# Shaping a minibinder against a DUF6438 protein

The target is a DUF6438 domain-containing protein from Alphaproteobacteria, and the sequence used here may be just one domain of it. Its binding site is mostly loops, which present hydrophobic side chains beside a group of arginines.

Target sequence: MRAFLIAIAAFAVASCATTTDPAPGTGEVRSIMLGEEPCFGFCPVYEITLTPDDGYVLNGRQHTATQGESRGMLPEGSFARAVAALETAGFRSLPSDLTYNNAAACPGPHVSDMPYTNVVVEYANGSHAVHHYHGCSAPEMRQLRETLREIVDYNTRIRPRN

Starting binder, 89 residues: MLFERFLEIIGEYLLEMAMVLGGQITEAQVREFVDHMVEKNRDYLRLMFREELGREELDEEEAKRRVLEGLKEILRAAGVRIIYPDELQ

This is the structural model for those sequences.
């Protein structure tokens, strides 16, 4: 009975050590996901996940070249370029909440009725996810989004053909 | 400046829609977008009028004209073709 109570106390201490802010992931990048959410109008809605073998999995949801899941290969070195784009953006240091719900990261005045972007990175140890409301000025996220779009050949794979 | 930031943010959005349309957009579509964004952003634009133009009240029709002209410049600079009504027959 006393050993069980000690184990419970140890668990509680560990929980308290992690309650202030979740630590971002550490170690080697294992996957990178770019997702874009609905807009007023007909913006592509999708998620694309990149892996170290230069593979991708694309889920086209709305207003995309194809809908549903597809898989393929990017040019050799594409994943390494995506990792470099994360480093250029300082991605691990970006707040996970880049919306108007986080006044420190998204001070007013806000442009209303804009879409959201998600970038989710899995590391060897943990993950980091950034949710960006486009009405919040976040140049690092804007540049990261545009670079990731270029790496995945957004114009061919995601944007509908016309 | 508040106005330049506004145009940059909504201009990226409008450019994406124009690219989905094949690198072109009608003037009517641009005006509809302007009307929508001005309607949704009256507080932002009221602040812009006060801070950058020295005017306490928002002139919504002038705001629409300024936004429309700014977005047309952004579209032209990006190589987007704007289709005017006399071209639609």
């Amino acid at each position: 009975m006393r050993a069980f109570l000690i184990a419970i106390a140890a668990f509680a201490v560990a929980s308290c050590a992690t309650t202030t802010d979740p630590a971002p992931g550490t170690g080697e990048v294992r996957s990178i996901m770019l997702g874009e959410e609905p807009c007023f109008g007909f913006c592509p809605v999708y998620e694309i996940t990149l892996t170290p073998d230069d593979g991708y999995v694309l889920n086209g949801r709305q207003h995309t070249a194809t809908q549903g899941e597809s898989r393929g290969m990017l040019p050799e070195g594409s994943f390494a370029r995506a990792v470099a784009a994360l480093e250029t953006a300082g991605f691990r240091s970006l707040p996970s909440d880049l919306t108007y719900n986080n006044a420190a990261a998204c001070p007013g005045p806000h442009v209303s009725d804009m879409p959201y972007t998600n970038v989710v990175v899995e590391y060897a140890n943990g993950s980091h996810a950034v949710h960006h409301y486009h009405g919040c000025s976040a140049p690092e996220m804007r540049q990261l989004r545009e670079t990731l779009r270029e790496i995945v050949d957004y114009n061919t794979r995601i944007r509908p053909r016309n | 400046m508040l106005f330049e930031r506004f145009l940059e943010i909504i201009g990226e959005y409008l450019l994406e829609m124009a690219m989905v349309l094949g690198g072109q957009i009608t003037e009517a579509q641009v005006r509809e977008f302007v009307d929508h964004m001005v309607e949704k952003n009256r507080d932002y634009l009221r602040l812009m009028f006060r801070e950058e133009l020295g005017r306490e009240e928002l002139d919504e029709e002038e705001a629409k004209r300024r936004v429309l002209e700014g977005l047309k410049e952004i579209l032209r600079a990006a190589g987007v073709r704007i289709i005017y009504p006399d071209e639609l027959q």

The binder lays two helices across the site. Both meet the target loops spanning Cys39 to Pro44 and Pro109 to Pro115, and helix 1 also faces target Arg142, Arg145, Arg149 and Arg159.

All structures and effects on binding described here come from a computer model's assessment of the interface, with nothing measured. Each design makes one or more swaps in the parent sequence, meaning the best binder so far, and is compared with it. Swaps carry forward only where stated.

## Along the two helices

The first design combines I9L, M19Y, H36I and Y44M, and it ranks worse than the parent sequence. On helix 1, Leu9 still touches target Val111 but gives up Met114, while Tyr19 keeps the contact with target Arg159. On helix 2, Met44 retains the tyrosine's partners, but Ile36 cannot make histidine's hydrogen bond to target Asp113. Either loss could contribute.

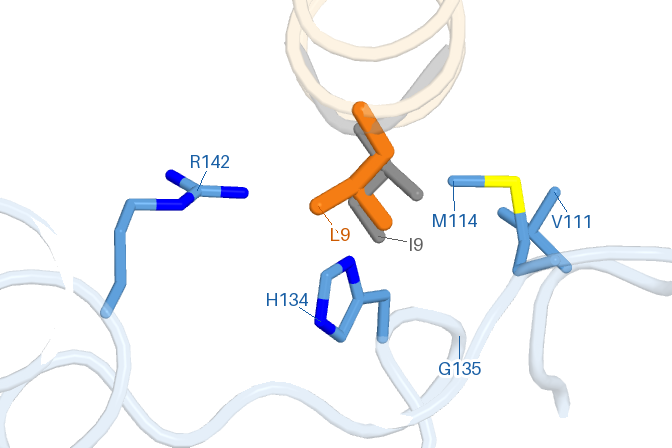
Binder swap I9L near target Val111 and Met114, with the old side chain gray, the new one orange and target residues blue. Throughout, dashed lines are the polar contacts of just the one model drawn; the discussion ignores those that don't recur across predictions.

With E8T, Y13F, E16R and M19Y together, predicted affinity is essentially unchanged. Thr8 loses a salt bridge to target Arg142, and Phe13 keeps its hydrophobic neighbors but lacks the hydroxyl that bonded to the backbone of target Phe40. Arg16 trades salt bridges with target Arg149 and Arg159 for one with target Glu36, despite lying near positive Arg149. Tyr19 makes a backbone hydrogen bond with target Arg159. Gains may be offsetting losses.

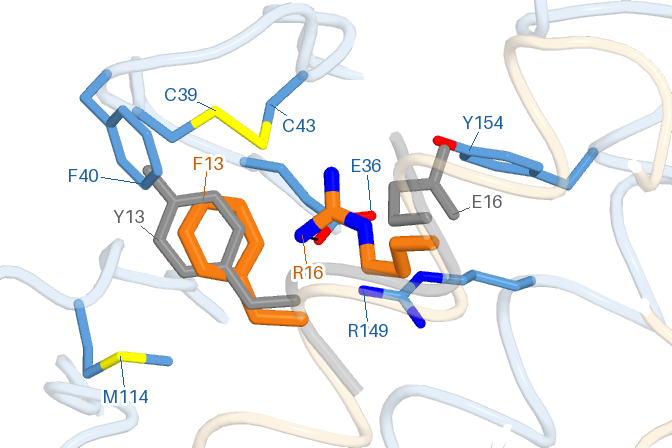
Binder swaps Y13F and E16R among target Glu36, Phe40, Cys43, Met114 and Arg149.

V20A alone is predicted to bind more weakly. The binder's valine rests against target Phe42, Pro44 and Pro160, whereas the shorter alanine misses Pro44. Binder Met17 also loses touch with Phe42. In this parent sequence, trimming the side chain seems to loosen the hydrophobic fit.

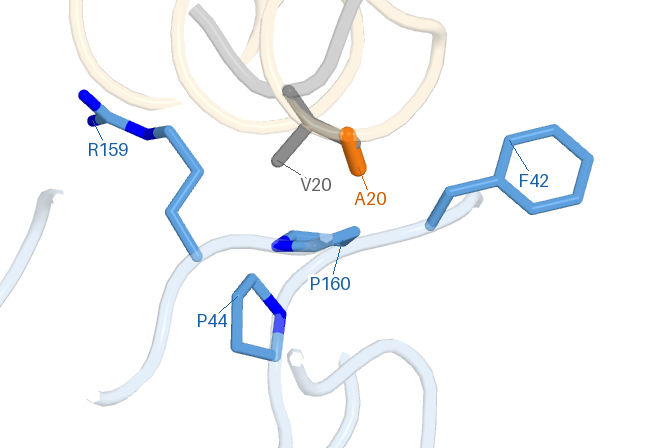
Binder swap V20A beside target Phe42, Pro44 and Pro160.

E12P scores about level with the parent sequence. Proline abandons the glutamate's salt bridges to target Arg142 and Arg145, and binder Tyr13 loses its hydrogen bond, although binder Ile10 gains contact with target Met114. Since proline also tends to disturb helices, the tolerance is surprising and suggests that these salt bridges add little.

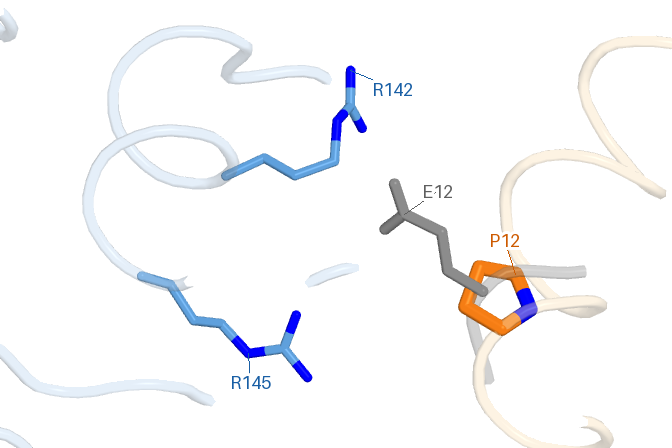
Binder swap E12P opposite target Arg142 and Arg145.

Combining R5L, I9L, E12D and N41E makes a far poorer predicted binder. Leu5 settles against target Ser137, Leu9 exchanges target Met114 for Gly135, and Asp12 reaches target Arg142 but not Arg145. Glu41 keeps the hydrogen bond to the backbone of target Ser112 and adds a bond to its side chain. It also brings negative charge near target Asp113, a possible cost, but no single swap can be blamed.

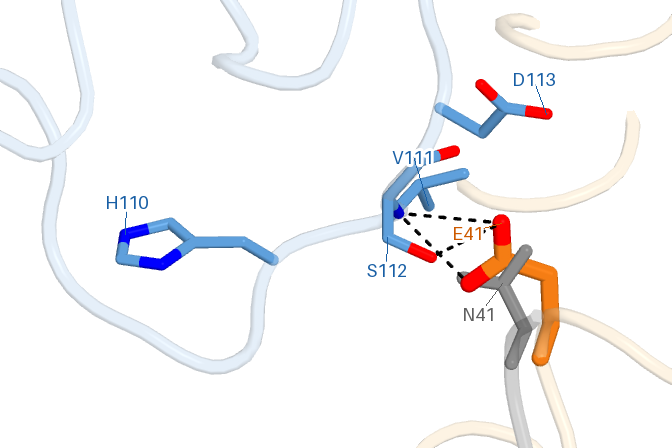
Binder swap N41E beside target Val111, Ser112 and Asp113.

## Helix 1 facing target Met114 and Ser137

Y13R leaves the ranking about where it was. The arginine's long chain preserves tyrosine's contacts with target Cys39, Cys43, Met114 and Pro115, but loses Phe40 and the hydrogen bond there. Binder Glu16 also parts from target Pro44 and Tyr154. Position 13 apparently can manage without an aromatic ring.

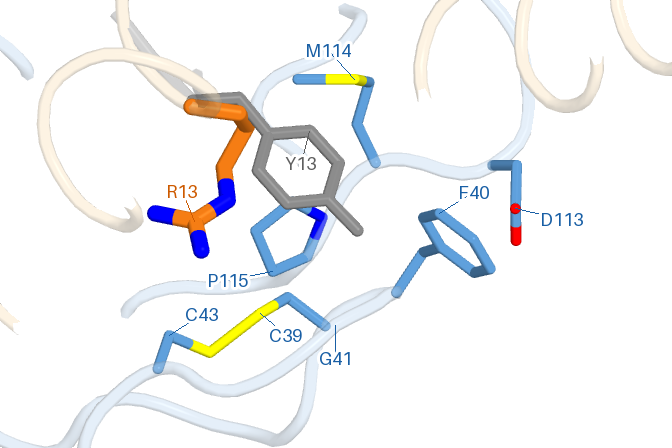
Binder swap Y13R among target Cys39, Phe40, Cys43, Met114 and Pro115.

With Y13H, predicted affinity increases, and this design becomes the parent sequence. Of tyrosine's partners, the smaller histidine keeps only target Met114. However, binder Ile10 now reaches Met114 as well, and binder Met37 meets both Met114 and target Phe40. A compact ring may let the two helices settle more closely, so it pays to look beyond the swapped residue.

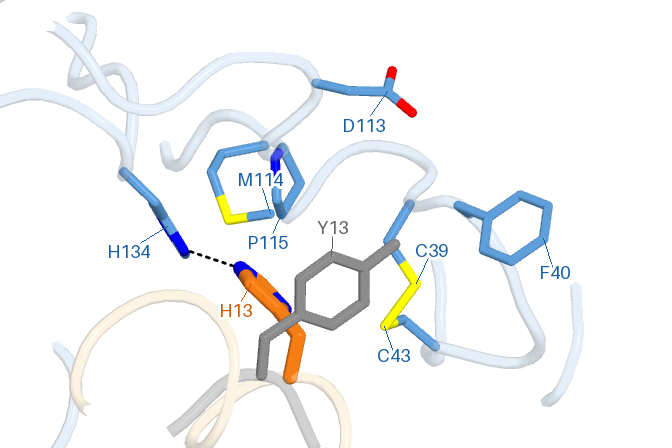
Binder swap Y13H near target Cys39, Phe40 and Met114.

R5H makes no appreciable difference to predicted affinity. Arginine only brushes target Gly135, Cys136 and Ser137, and histidine is similarly loose beside Val111 and Ser137. Binder Ile10 and Met37 slip away from target Met114 without an evident penalty, so those contacts may not fully explain the gain from His13.

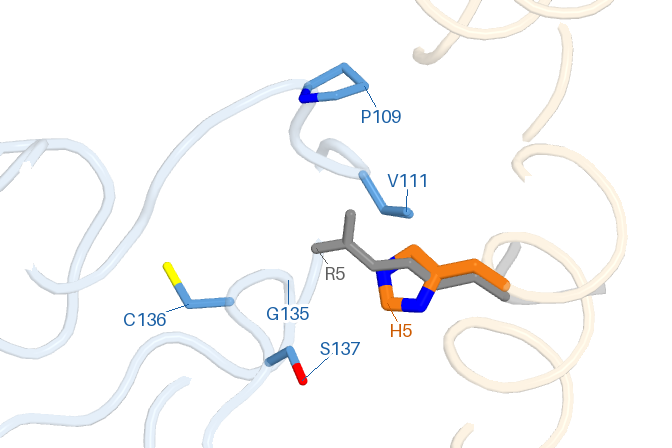
Binder swap R5H near target Val111, Gly135, Cys136 and Ser137.

## Helix 2 and the target loop from Pro109 to Met114

The design carrying M19E, H36R, M37F and K40N scores far below the parent sequence. Glu19 forms a salt bridge with target Arg159, Arg36 forms one with target Asp113, and Asn40 hydrogen-bonds to that same aspartate. Meanwhile Phe37 leaves target Phe40, binder Val20 loses target Phe42 and Pro160, and binder Ile10 loses target Met114. The new polar pairs seem unable to repay the lost hydrophobic contact.

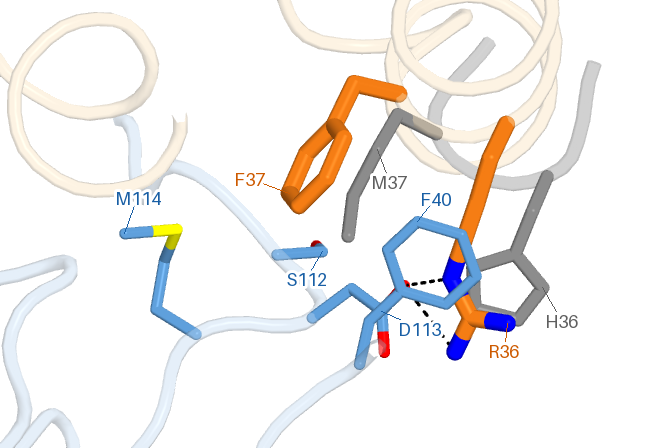
Binder swaps M37F and H36R beside target Phe40, Asp113 and Met114.

Predicted affinity decreases with Y44K. Tyrosine lies across target Pro109, His110 and Val111; lysine gains a hydrogen bond to Ser112 but lets go of Pro109, as does binder Leu2. Aromatic rings stack well against proline, and a flexible, charged chain is probably a poor substitute.

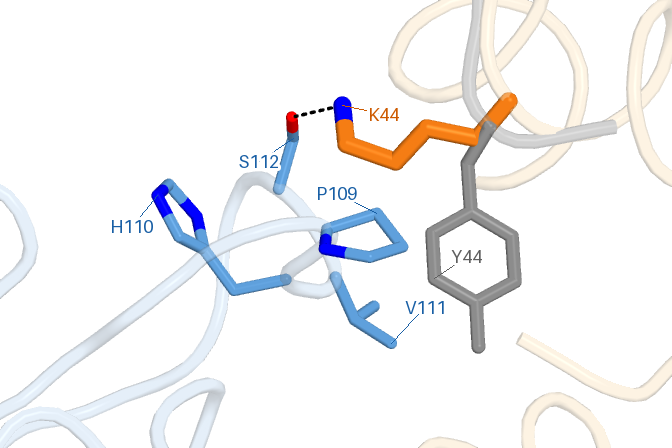
Binder swap Y44K along target Pro109, His110, Val111 and Ser112.

E8R, I10L, E16M and H36A together rank worse. Arg8 puts positive charge close to target Arg142, while Leu10 maintains contact with target Met114. Met16 touches target Cys43 and Tyr154 but forfeits the salt bridges to Arg149 and Arg159, and Ala36 loses the hydrogen bond to target Asp113. Repulsion and missing polar bonds are both plausible causes.

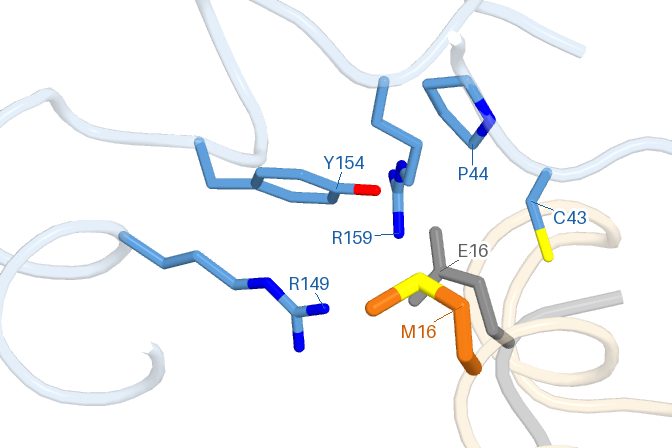
Binder swap E16M among target Cys43, Arg149, Tyr154 and Arg159.

Y44H yields a poorer predicted binder. Histidine stays against target Pro109 and hydrogen-bonds to the backbone of His110, but no longer covers Val111. As with lysine, a new hydrogen bond accompanies narrower coverage, suggesting that tyrosine's broad ring is what suits this loop.

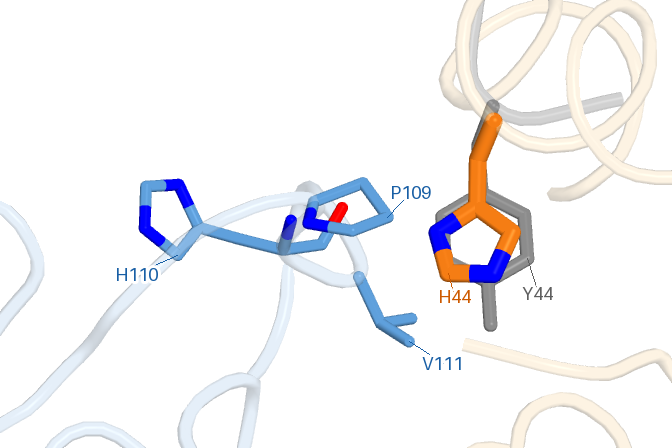
Binder swap Y44H beside target Pro109, His110 and Val111.

N41A is predicted to bind more weakly than the parent sequence. The asparagine's amide bonds to the backbone of target Ser112, whereas alanine simply touches Val111. Binder Lys40 picks up a backbone hydrogen bond to Ser112, but binder Leu2 and Ile9 lose target Pro109 and Val111, respectively. Asn41 may help hold the helices in register with the loop.

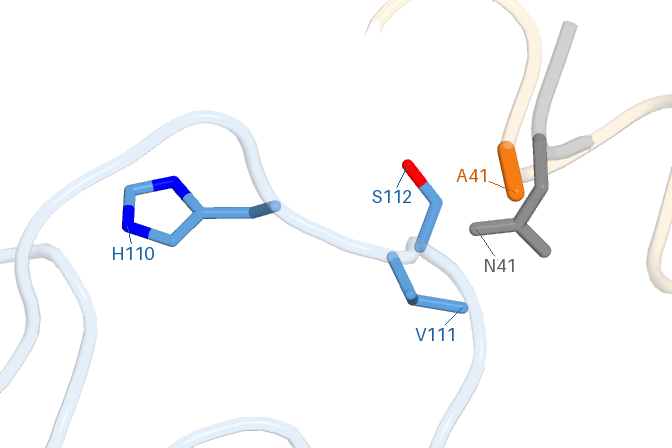
Binder swap N41A next to target His110, Val111 and Ser112.

## Across the arginines and the flanking loops

When E16Q, F33M, H36N and Y44L are combined, predicted affinity decreases sharply. Neutral Gln16 hydrogen-bonds to target Arg149 and Tyr154 but cannot form salt bridges. Met33 and Asn36 preserve their predecessors' contacts with target Phe40, and Asn36 still bonds to Asp113. Leu44 loses target His110. Several individually modest changes may be adding up.

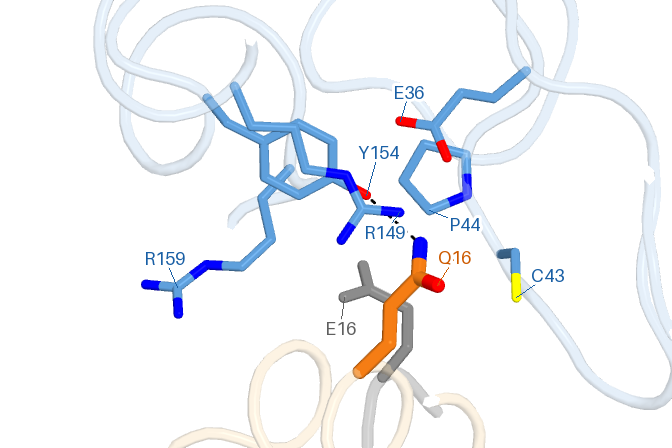
Binder swap E16Q near target Arg149, Tyr154 and Arg159.

F6W, M17Y, M19E and Y44L also rank far worse as a set. Trp6 stays on target Val111 and Tyr17 on target Gly41 and Phe42, so their larger rings find no new partners. Glu19 only grazes target Arg159, and Leu44 holds just target Pro109. This fits the value of tyrosine at position 44, though the other swaps may share responsibility.

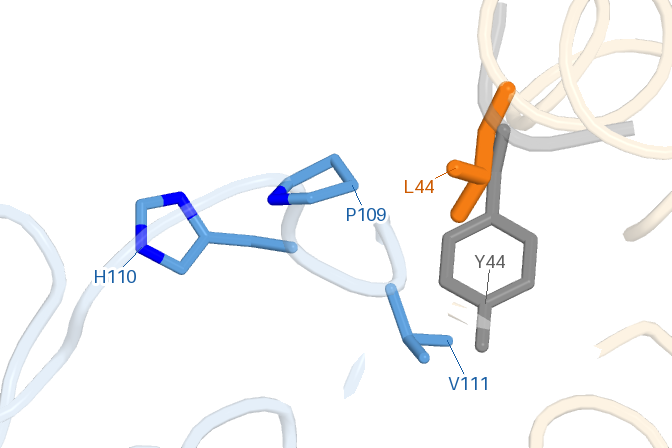
Binder swap Y44L alongside target Pro109, His110 and Val111.

R5K scores on a par with the parent sequence. Lysine keeps the positive charge and, like arginine, only skims target Ser137. Together with the histidine result, this points to a peripheral position.

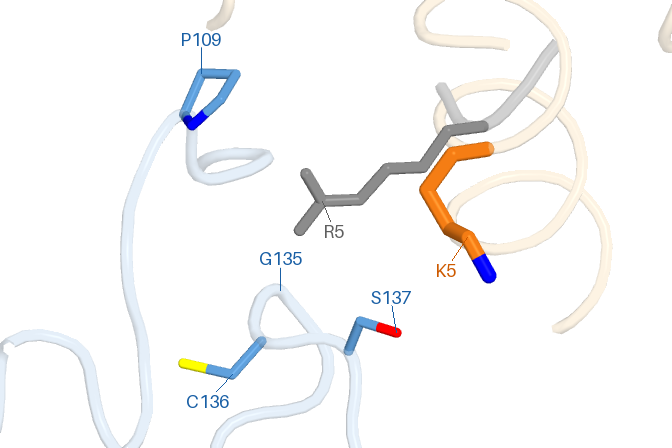
Binder swap R5K near target Gly135, Cys136 and Ser137.

The combination of A18V, M19D, V20A and F33Y is predicted to bind more tightly and becomes the parent sequence. Asp19 replaces methionine's nonpolar contact with target Arg159 by a salt bridge and a backbone hydrogen bond. Tyr33 stays against target Phe40, and Val18 has no lasting target contact. Ala20 keeps only target Phe42, giving up Pro44, Pro160 and a backbone bond to Asn162. Because V20A was unfavorable alone in an earlier parent sequence, its surroundings may change or outweigh its effect. Asp19 is an appealing explanation for the gain, but no design isolates it.

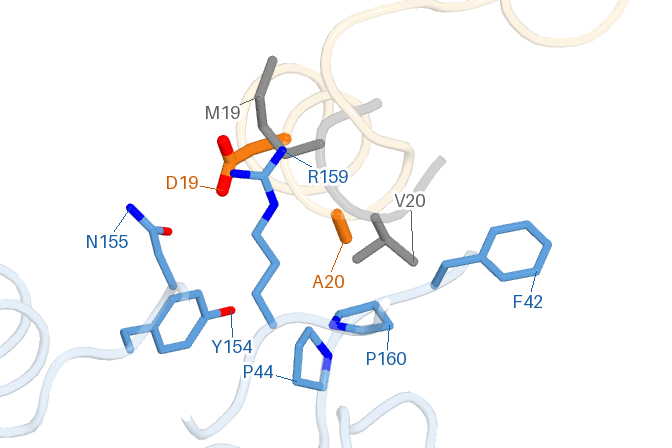
Binder swaps V20A and M19D near target Phe42, Pro44, Arg159 and Pro160.

I9V, E16D, Y33W and N41Y together score far below the new parent sequence. The model cannot place this binder reliably, so its contacts cannot be read. The swaps shorten side chains that reached target Val111, Met114 and Arg149, and enlarge those beside target Phe40 and Ser112. Gaps and crowding are both possible.

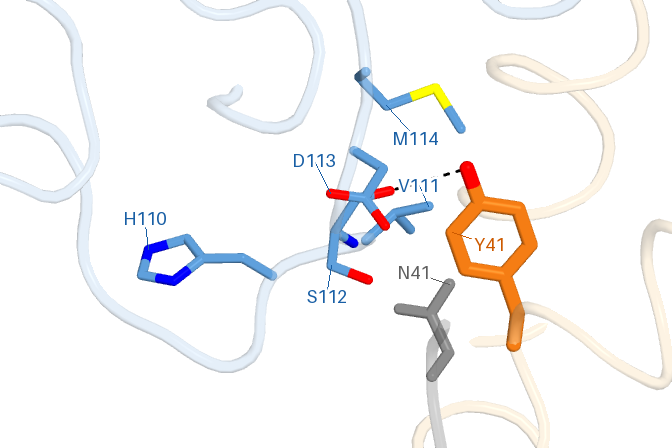
Binder swap N41Y by target Val111, Ser112 and Asp113.

## What the target asks of a binder

The best design carries Y13H, A18V, M19D, V20A and F33Y. It ranks far better than the starting binder, and its interface is predicted with confidence.

Final sequence: MLFERFLEIIGEHLLEMVDALGGQITEAQVREYVDHMVEKNRDYLRLMFREELGREELDEEEAKRRVLEGLKEILRAAGVRIIYPDELQ

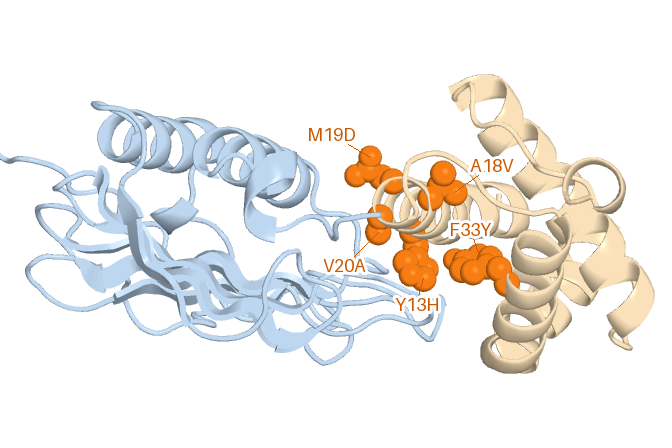
The final complex, with the target pale blue, the binder pale orange and side chains that differ from the start as orange spheres.

The predictions favor hydrophobic coverage of the target's loops. Binder Leu2, Phe6, Ile9, Ile10 and Leu47 cover target Pro109, Val111 and Met114, while binder Tyr33, His36 and Met37 surround target Phe40, and binder Ala20 and Leu21 meet target Phe42.

Single swaps give the clearest preferences: a compact histidine at binder position 13, an amide at 41 to bond with the backbone of target Ser112, and a broad tyrosine ring at 44. In the final complex, His13 touches target Cys39, Phe40, Met114 and Pro115 and hydrogen-bonds to the Phe40 backbone.

Evidence on charge is less direct. The best design pairs binder Glu16 with target Arg149, Asp19 with target Arg159, and His36 with target Asp113. Yet arginine at 16 is tolerated in one combination, and glutamate at 19 appears only in much poorer predicted binders. Position 12 can lose its charge, and position 5 accepts histidine or lysine.

The predictions argue against replacing binder Tyr44, removing the Asn41 amide, or shrinking Val20 on its own. More broadly, they discourage giving up hydrophobic coverage of these loops just to add a salt bridge or hydrogen bond.